The target is a NUDIX hydrolase from Eubacterium.

Target sequence: MKLKKNVNKNITIHTTELNVELQDDQWQMEYIDHNRNIARAIVYDEDGNFYFVRAERNDDFGQATIIETAGGGVEEGERLQDAIKRELKEELGVKVDVICKIGVVSDYYNLIHRHNINNYFLCKVEFFGEKELTEDEINNFHLSTLKLSYEEAIREYEYRSNTRLGKLIANRELPVLHRAKEIIDI

Starting binder sequence: MSRRRARNMSWEERMEMFREVRELRRRLREMKEQGDGDPEEVRRLREELQELLEILDDFLYRI

Structure prediction before any mutation:
């Protein structure tokens, strides 16, 4: 069945979920010995702004300031949508309407021997409340929220690709941001 | 285990877990190289390694 472009709310739009596998282009593959199931969100509002997490790091990946989507590991027995809502409340202090699943990006952090299974959701802001950041997130990672237009977000990912970790994140998340924008514009 | 449990661990506890991960990886490599490791013991060590890595992923790396 072929679907038509939506010209009003009564027309069904059929979109293809993103399904991408990426290799780590920054560190050599030696072996992978564990995986992580992760829920992540592209968060946007009525004005077309997007919301991201900014963090400062100094660890095995090197020193970097990064931008990334809000999200985190999926807990045992936790549904992906529940993980997303929990992480968004904790990191951004936001309640959202989950619009759809954007898709899955499978990538690798060779440095830490990890296969990442990244489940991406498109989420629209309902309202903001208080964040629930840990002491470590505040004092060591300096976690904060970035509110950016689509074009500003692209530039921020590109700017932060000046580090190896930033490049890995941009490789993974720029395709997701692009896909999110396509979905929003339908 | 969530951010809440990771939040309660001291830096020293985190570093001890990281050392334990390194030791488990070393032991598993030696058993593989010898070719005569007990398969059940290999499975148990891999499960232990996985559990530690899940905890460290939640608070040390976070990406």
């Amino acid at each position: 069945m072929k679907l038509k472009k939506n010209v009003n709310k009564n027309i069904t739009i059929h979109t293809t979920e993103l399904n991408v596998e990426l290799q780590d282009d920054q560190w050599q593959m030696e072996y992978i010995d564990h995986n992580r199931n992760i829920a992540r969100a592209i968060v946007y509002d009525e004005d077309g702004n997007f919301y991201f997490v900014r963090a400062e790091r100094n660890d095995d990946f090197g020193q970097a300031t990064i931008i990334e989507t809000a999200g985190g590991g999926v807990e045992e027995g936790e549904r992906l949508q529940d993980a997303i809502k929990r992480e968004l409340k904790e990191e951004l202090g936001v309640k959202v309407d989950v619009i759809c699943k954007i898709g899955v990006v499978s990538d690798y952090y060779n440095l830490i021997h990890r296969h990442n299974i990244n489940n991406y959701f498109l989420c629209k802001v309902e309202f903001f409340g208080e964040k629930e950041l840990t002491e470590d997130e505040i004092n060591n990672f300096h976690l904060s929220t970035l509110k950016l237009s689509y074009e500003e977000a692209i530039r921020e990912y590109e700017y932060r690709s000046n580090t190896r970790l930033g490049k890995l994140i941009a490789n993974r998340e720029l395709p997701v941001l692009h896909r999110a924008k396509e979905i929003i514009d339908i | 285990m969530s951010r809440r449990r990771a939040r309660n661990m001291s830096w020293e506890e985190r570093m001890e877990m990281f050392r334990e991960v390194r030791e488990l990886r070393r032991r598993l490599r030696e058993m593989k190289e010898q070719g005569d490791g007990d398969p059940e013991e290999v499975r148990r060590l891999r499960e232990e390694l996985q559990e530690l890595l899940e905890i460290l992923d939640d608070f040390l790396y976070r990406i």

All structures and binding effects described here are computed predictions, however plausible, and none has been measured.

The first round puts asparagine in place of the binder's Leu60, a third-helix residue that only grazes the target's Arg57 and Phe141. The mutation is predicted to be neutral for binding, and the starting design remains the parent, the best design so far. Asparagine grazes the same residues, so there was probably little hydrophobic contact to lose.

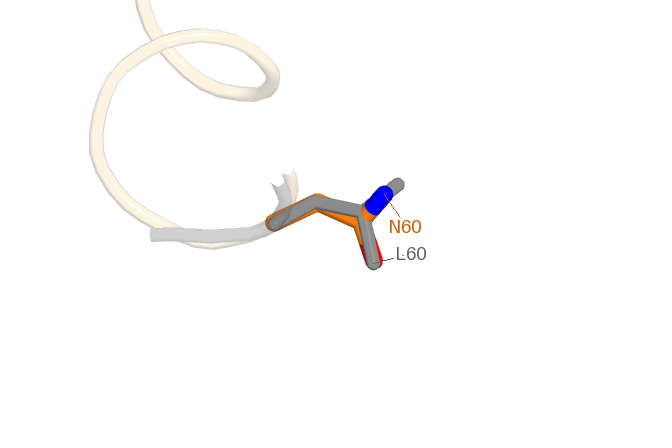
Asparagine in place of binder Leu60, with the old side chain gray and the new one orange; target residues, blue in these close-ups, are too distant to appear here. Throughout, dashed lines are the polar contacts of just the one model drawn; a bond that most other predictions lack is treated as absent in the text.

Next comes histidine in place of the binder's Leu53, which rests against the target's His34 from the third helix. Binding is likely to be poorer, and the parent stays. Histidine still touches His34, but the binder's Asp57 loses its hydrogen bond to that residue. The polar ring may fit less well than leucine and disturb its neighbor.

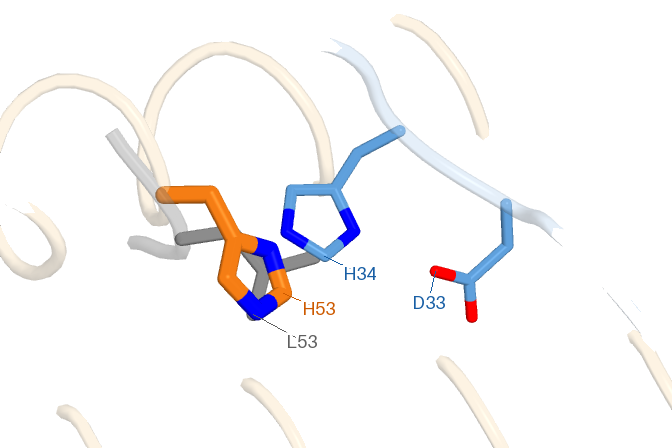
Histidine in place of binder Leu53, with target Asp33 and His34.

In the second helix, the binder's Arg25 forms a salt bridge with the target's Asp33 and lies against His113. Leucine in place of Arg25 is predicted to be highly detrimental and is dropped. The variant has no reliable bound arrangement from which to read contacts. Leucine lacks arginine's charge and reach, which suggests that the link to Asp33 helps anchor the binder.

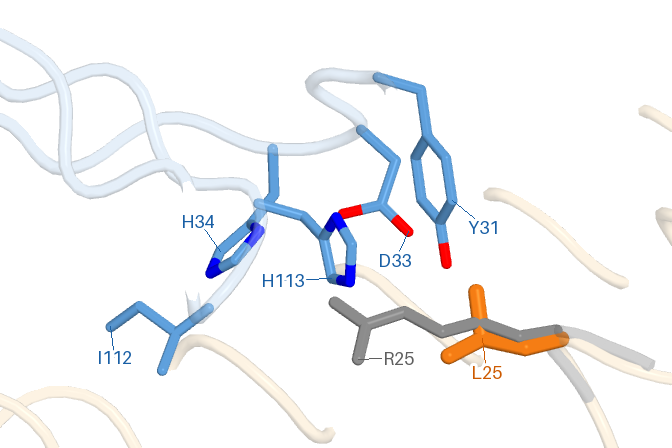
Leucine in place of binder Arg25, overlaid on the parent's pose, with target Tyr31, Asp33, His34, Ile112 and His113.

The binder's Arg3, in the first helix, has no lasting contact with the target. With methionine in place of Arg3, predicted binding is essentially unchanged, and the parent is kept. Methionine finds no partner either, so the charge here seems dispensable.

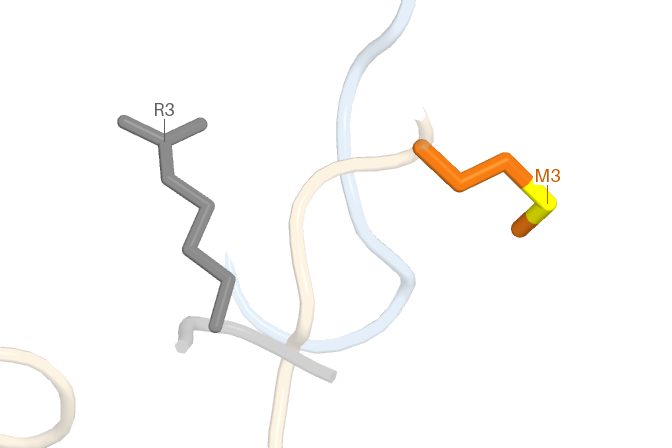
Methionine in place of binder Arg3, with the old binder overlaid on the new pose and no target residue in range.

The following round tries tryptophan in place of the binder's Phe59, which brushes the target's Asp136 and Phe141 from the third helix. This is neutral for predicted binding and is not carried forward. The larger ring makes the same glancing contacts, apparently finding no pocket to fill.

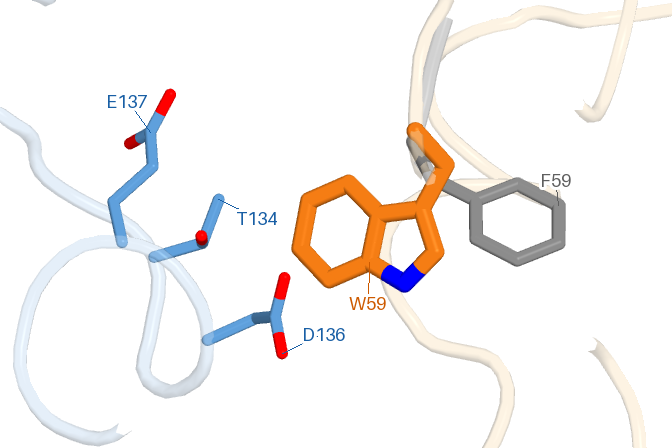
Tryptophan in place of binder Phe59, with target Thr134, Asp136 and Glu137.

Beside it, the binder's Asp58 forms a salt bridge with the target's Arg36. With glutamate in place of Asp58, binding is likely to be better, and this variant becomes the parent. Glutamate keeps the bridge, although it also approaches the like-charged target Glu87. Its extra methylene may let it meet Arg36 more comfortably, but the contacts alone do not explain the gain.

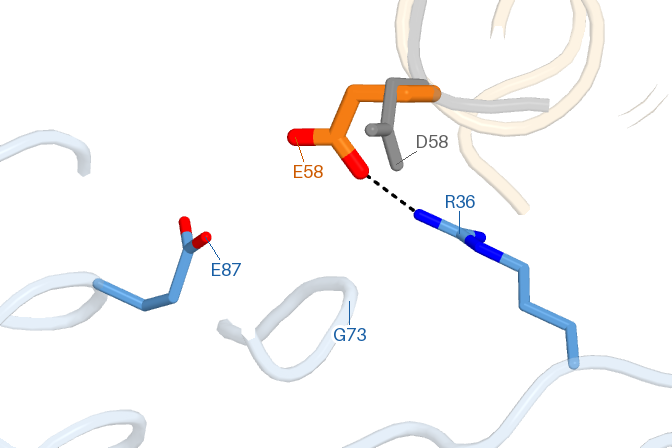
Glutamate in place of binder Asp58, with target Arg36, Gly73 and Glu87.

The next mutation is asparagine in place of the binder's Leu53, the residue lying against the target's His34. It is predicted to be detrimental and is set aside. Asparagine keeps the contact and adds a hydrogen bond to His34, but the binder shifts, and its Tyr61 trades a backbone hydrogen bond to the target's Arg57 for one to Arg36. Both polar replacements fare worse than leucine, suggesting that a nonpolar fit matters more here than an added hydrogen bond.

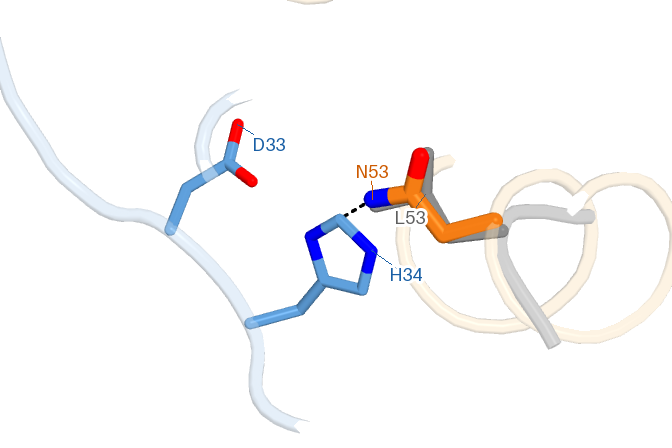
Asparagine in place of binder Leu53, with target Asp33 and His34.

The binder's Asp57, in the third helix, hydrogen-bonds to the target's His34, sits against Arg36 and Arg114, and forms a salt bridge with Arg114. Serine in place of Asp57 is a predicted regression from the parent, which stands. Serine still touches Arg36 and hydrogen-bonds to Arg114, but the salt bridge and the His34 bond are gone. A neutral hydroxyl is probably a poor substitute for a carboxylate among these arginines.

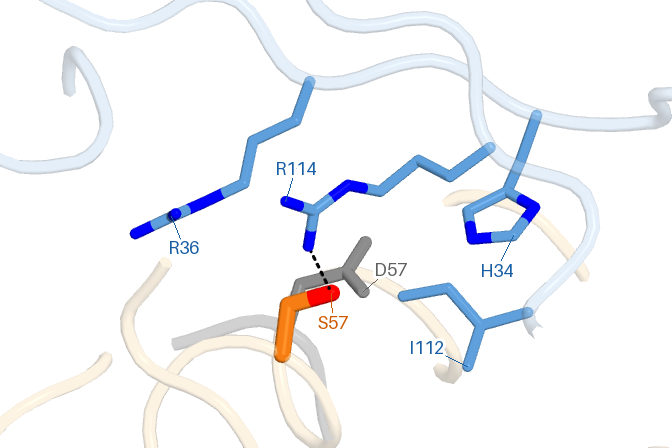
Serine in place of binder Asp57, with target His34, Arg36, Ile112 and Arg114.

Another round puts lysine in place of the binder's Asp57, the partner of the target's His34, Arg36 and Arg114. The model finds this strongly unfavorable for binding, and aspartate stays. Lysine touches Arg36 and hydrogen-bonds to the backbone of the target's Asn35, but loses His34 and Arg114. Bringing a positive charge to an already positive patch likely adds repulsion to those losses.

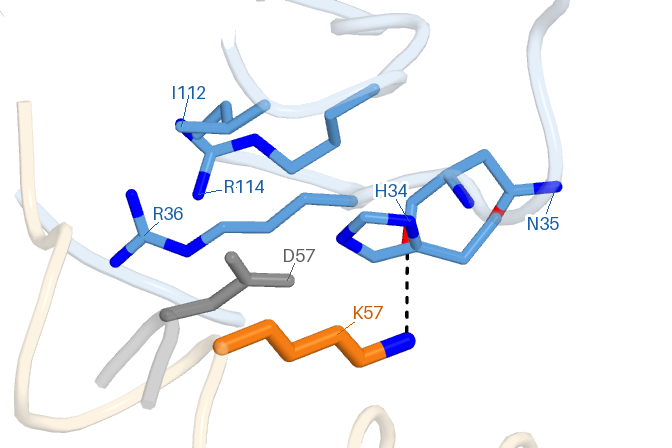
Lysine in place of binder Asp57, with target His34, Asn35, Arg36, Ile112 and Arg114.

Then comes leucine in place of the binder's Phe59, which only skims the target's Asp136 and Phe141. Binding is likely to be comparable, so the parent is unchanged. Leucine skims the same residues. With both smaller and larger hydrophobic side chains tolerated, this position appears peripheral.

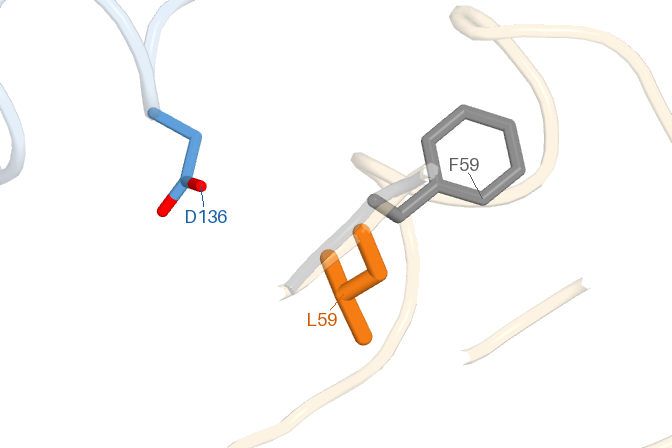
Leucine in place of binder Phe59, with target Asp136.

In the second helix, the binder's Phe18 makes only faint contact with the target's Asp60. Lysine in place of Phe18 is predicted to be beneficial, and it joins Glu58 in the new parent. Lysine forms a salt bridge with that aspartate, while the binder's Arg46 loses a hydrogen bond to the backbone of the target's Asp33. The gain plausibly comes from giving an acidic loop residue a charged partner where it had only a nonpolar ring.

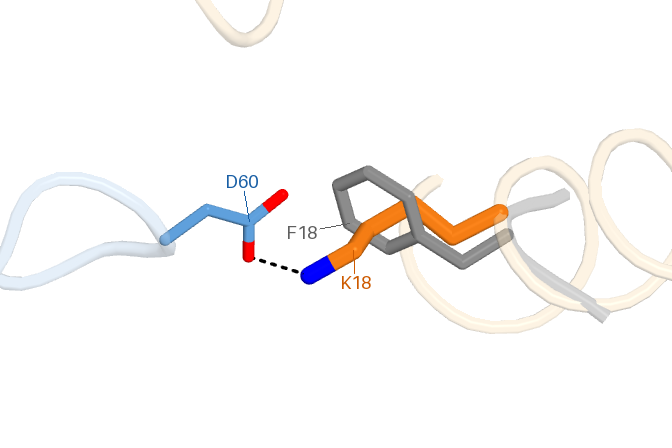
Lysine in place of binder Phe18, with target Asp60.

The binder's Leu56, in the third helix, does not consistently touch the target. Tyrosine in place of Leu56 is a large predicted step back from the parent and is discarded. Tyrosine makes no lasting contact either, yet the binder's Asp57 comes away from the target's Arg36, and the binder's Gln50 moves its hydrogen bond from the backbone of target Asp33 to that of Asn35. The bulky ring may disturb the packing of the binder's own helices, though the contacts do not establish this.

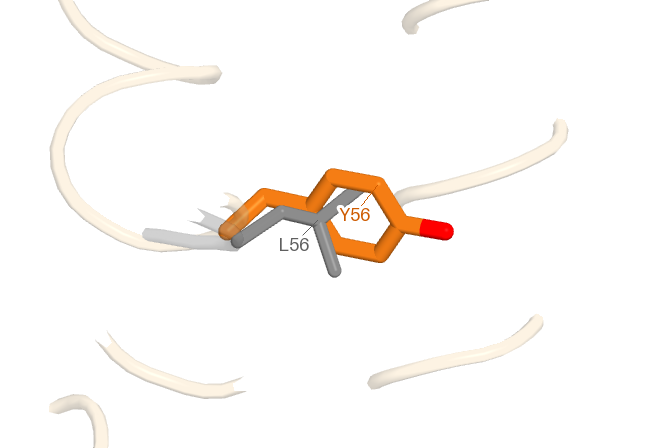
Tyrosine in place of binder Leu56, with no target residue in range.

Glutamine in place of the binder's Arg29 alters a second-helix residue with no stable target contact. It is predicted to be neutral for binding and is not retained. Glutamine also stays clear of the target, and a new backbone hydrogen bond from the binder's Ile63 to the target's Arg40 brings no evident benefit.

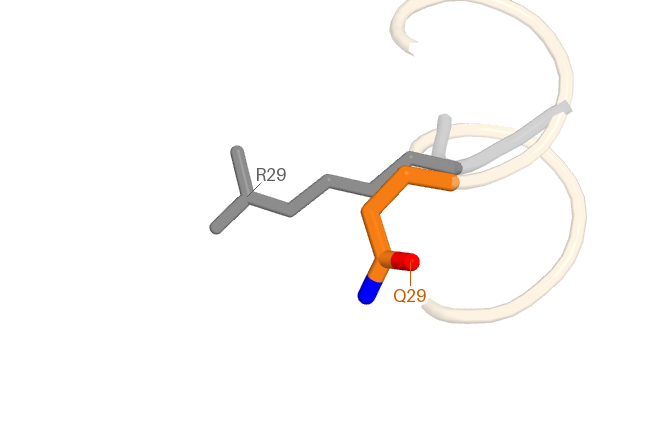
Glutamine in place of binder Arg29, with no target residue in range.

At the end of the third helix, the binder's Tyr61 lies against the target's Phe61 and Ile112, hydrogen-bonds to Asp60, and makes a backbone hydrogen bond to Arg57. With glycine in place of Tyr61, binding is likely to be poorer, and the parent holds. Glycine makes only a backbone hydrogen bond to the target's Arg36. Nearby binder residues pick up contacts, but these apparently cannot replace the ring's hydrophobic surface and its hydroxyl.

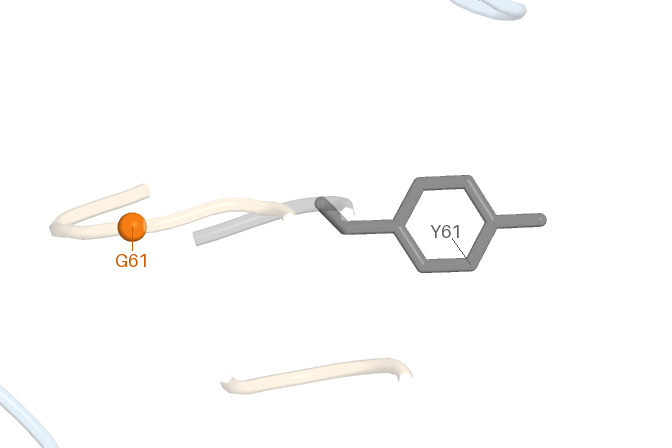
Glycine in place of binder Tyr61, with the old binder overlaid on the new pose and no target residue in range.

The next round puts lysine in place of the binder's Arg3, which has no steady partner on the target. The predicted effect on binding is neutral, and arginine is kept. Lysine forms salt bridges with the target's Glu87 and Glu90 but also nears the like-charged Arg86. These effects may cancel, or, as methionine also suggests, this position may matter little.

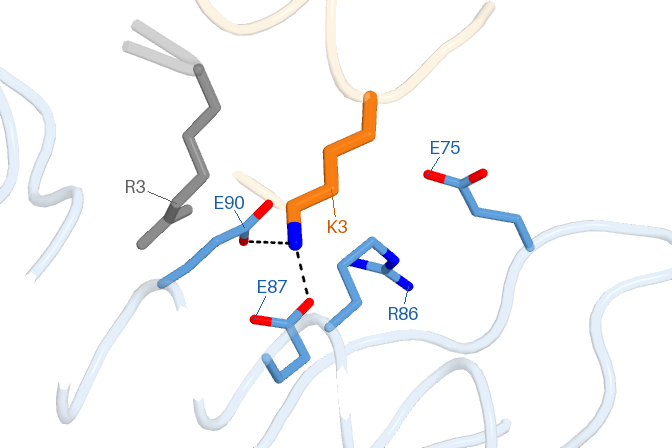
Lysine in place of binder Arg3, with the old binder overlaid on the new pose, and target Glu75, Arg86, Glu87 and Glu90.

Alanine in place of the binder's Asp57 removes the carboxylate that engages the target's His34 and Arg114 beside Arg36. Predicted binding falls below that of the parent, which is retained. Alanine keeps only the contact with Arg36, and the binder's Lys18 loses its bridge to the target's Asp60. Together with serine and lysine, this points to a need for negative charge here.

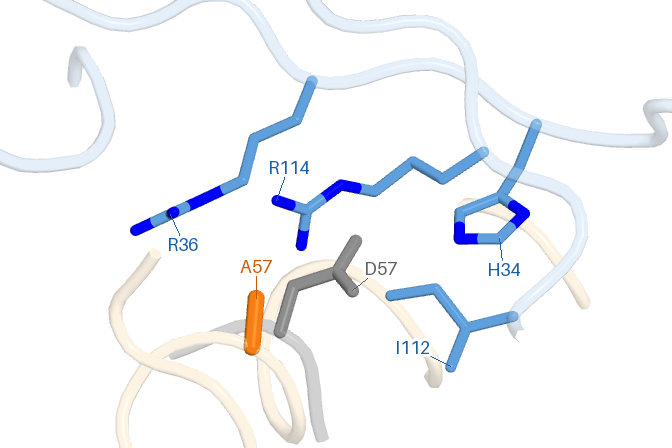
Alanine in place of binder Asp57, with target His34, Arg36, Ile112 and Arg114.

The best design carries lysine in place of Phe18 and glutamate in place of Asp58. It is predicted to bind far better than the starting design, and its interface is modelled with confidence.

Final binder sequence: MSRRRARNMSWEERMEMKREVRELRRRLREMKEQGDGDPEEVRRLREELQELLEILDEFLYRI

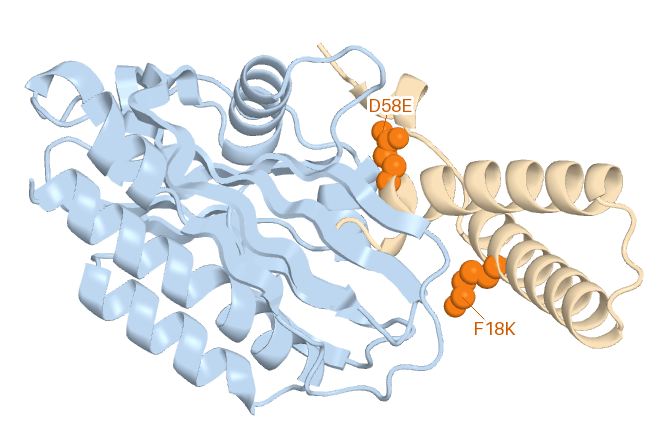
The final complex, with the target pale blue, the binder pale orange and the side chains that differ from the start as orange spheres.

The predictions favor a binder that complements this target's charges. Binder position 57 wants an acid facing the target's His34, Arg36 and Arg114, while Arg25 and Lys18 supply positive partners for the target's Asp33 and Asp60. Glutamate is preferred to aspartate at binder position 58, although its bridge to Arg36 is not a steady feature of the final model.

They also favor nonpolar packing, with leucine at binder position 53 against the target's His34 and tyrosine at 61 against its Phe61 and Ile112. Other contacts in the final model were never tested by mutation, including binder Arg14 with target Asp136, binder Arg62 with target Glu91, Glu137 and Phe141, and binder Ile63 with target Arg57, Phe61, Tyr109 and Leu165.

Binder positions 3, 29, 59 and 60 tolerate the changes tried, without predicted gain. The models argue against removing the charge at 25, removing or reversing it at 57, placing a polar residue at 53, stripping the ring from 61, or putting a bulky tyrosine at 56, even though that position has no steady contact with the target.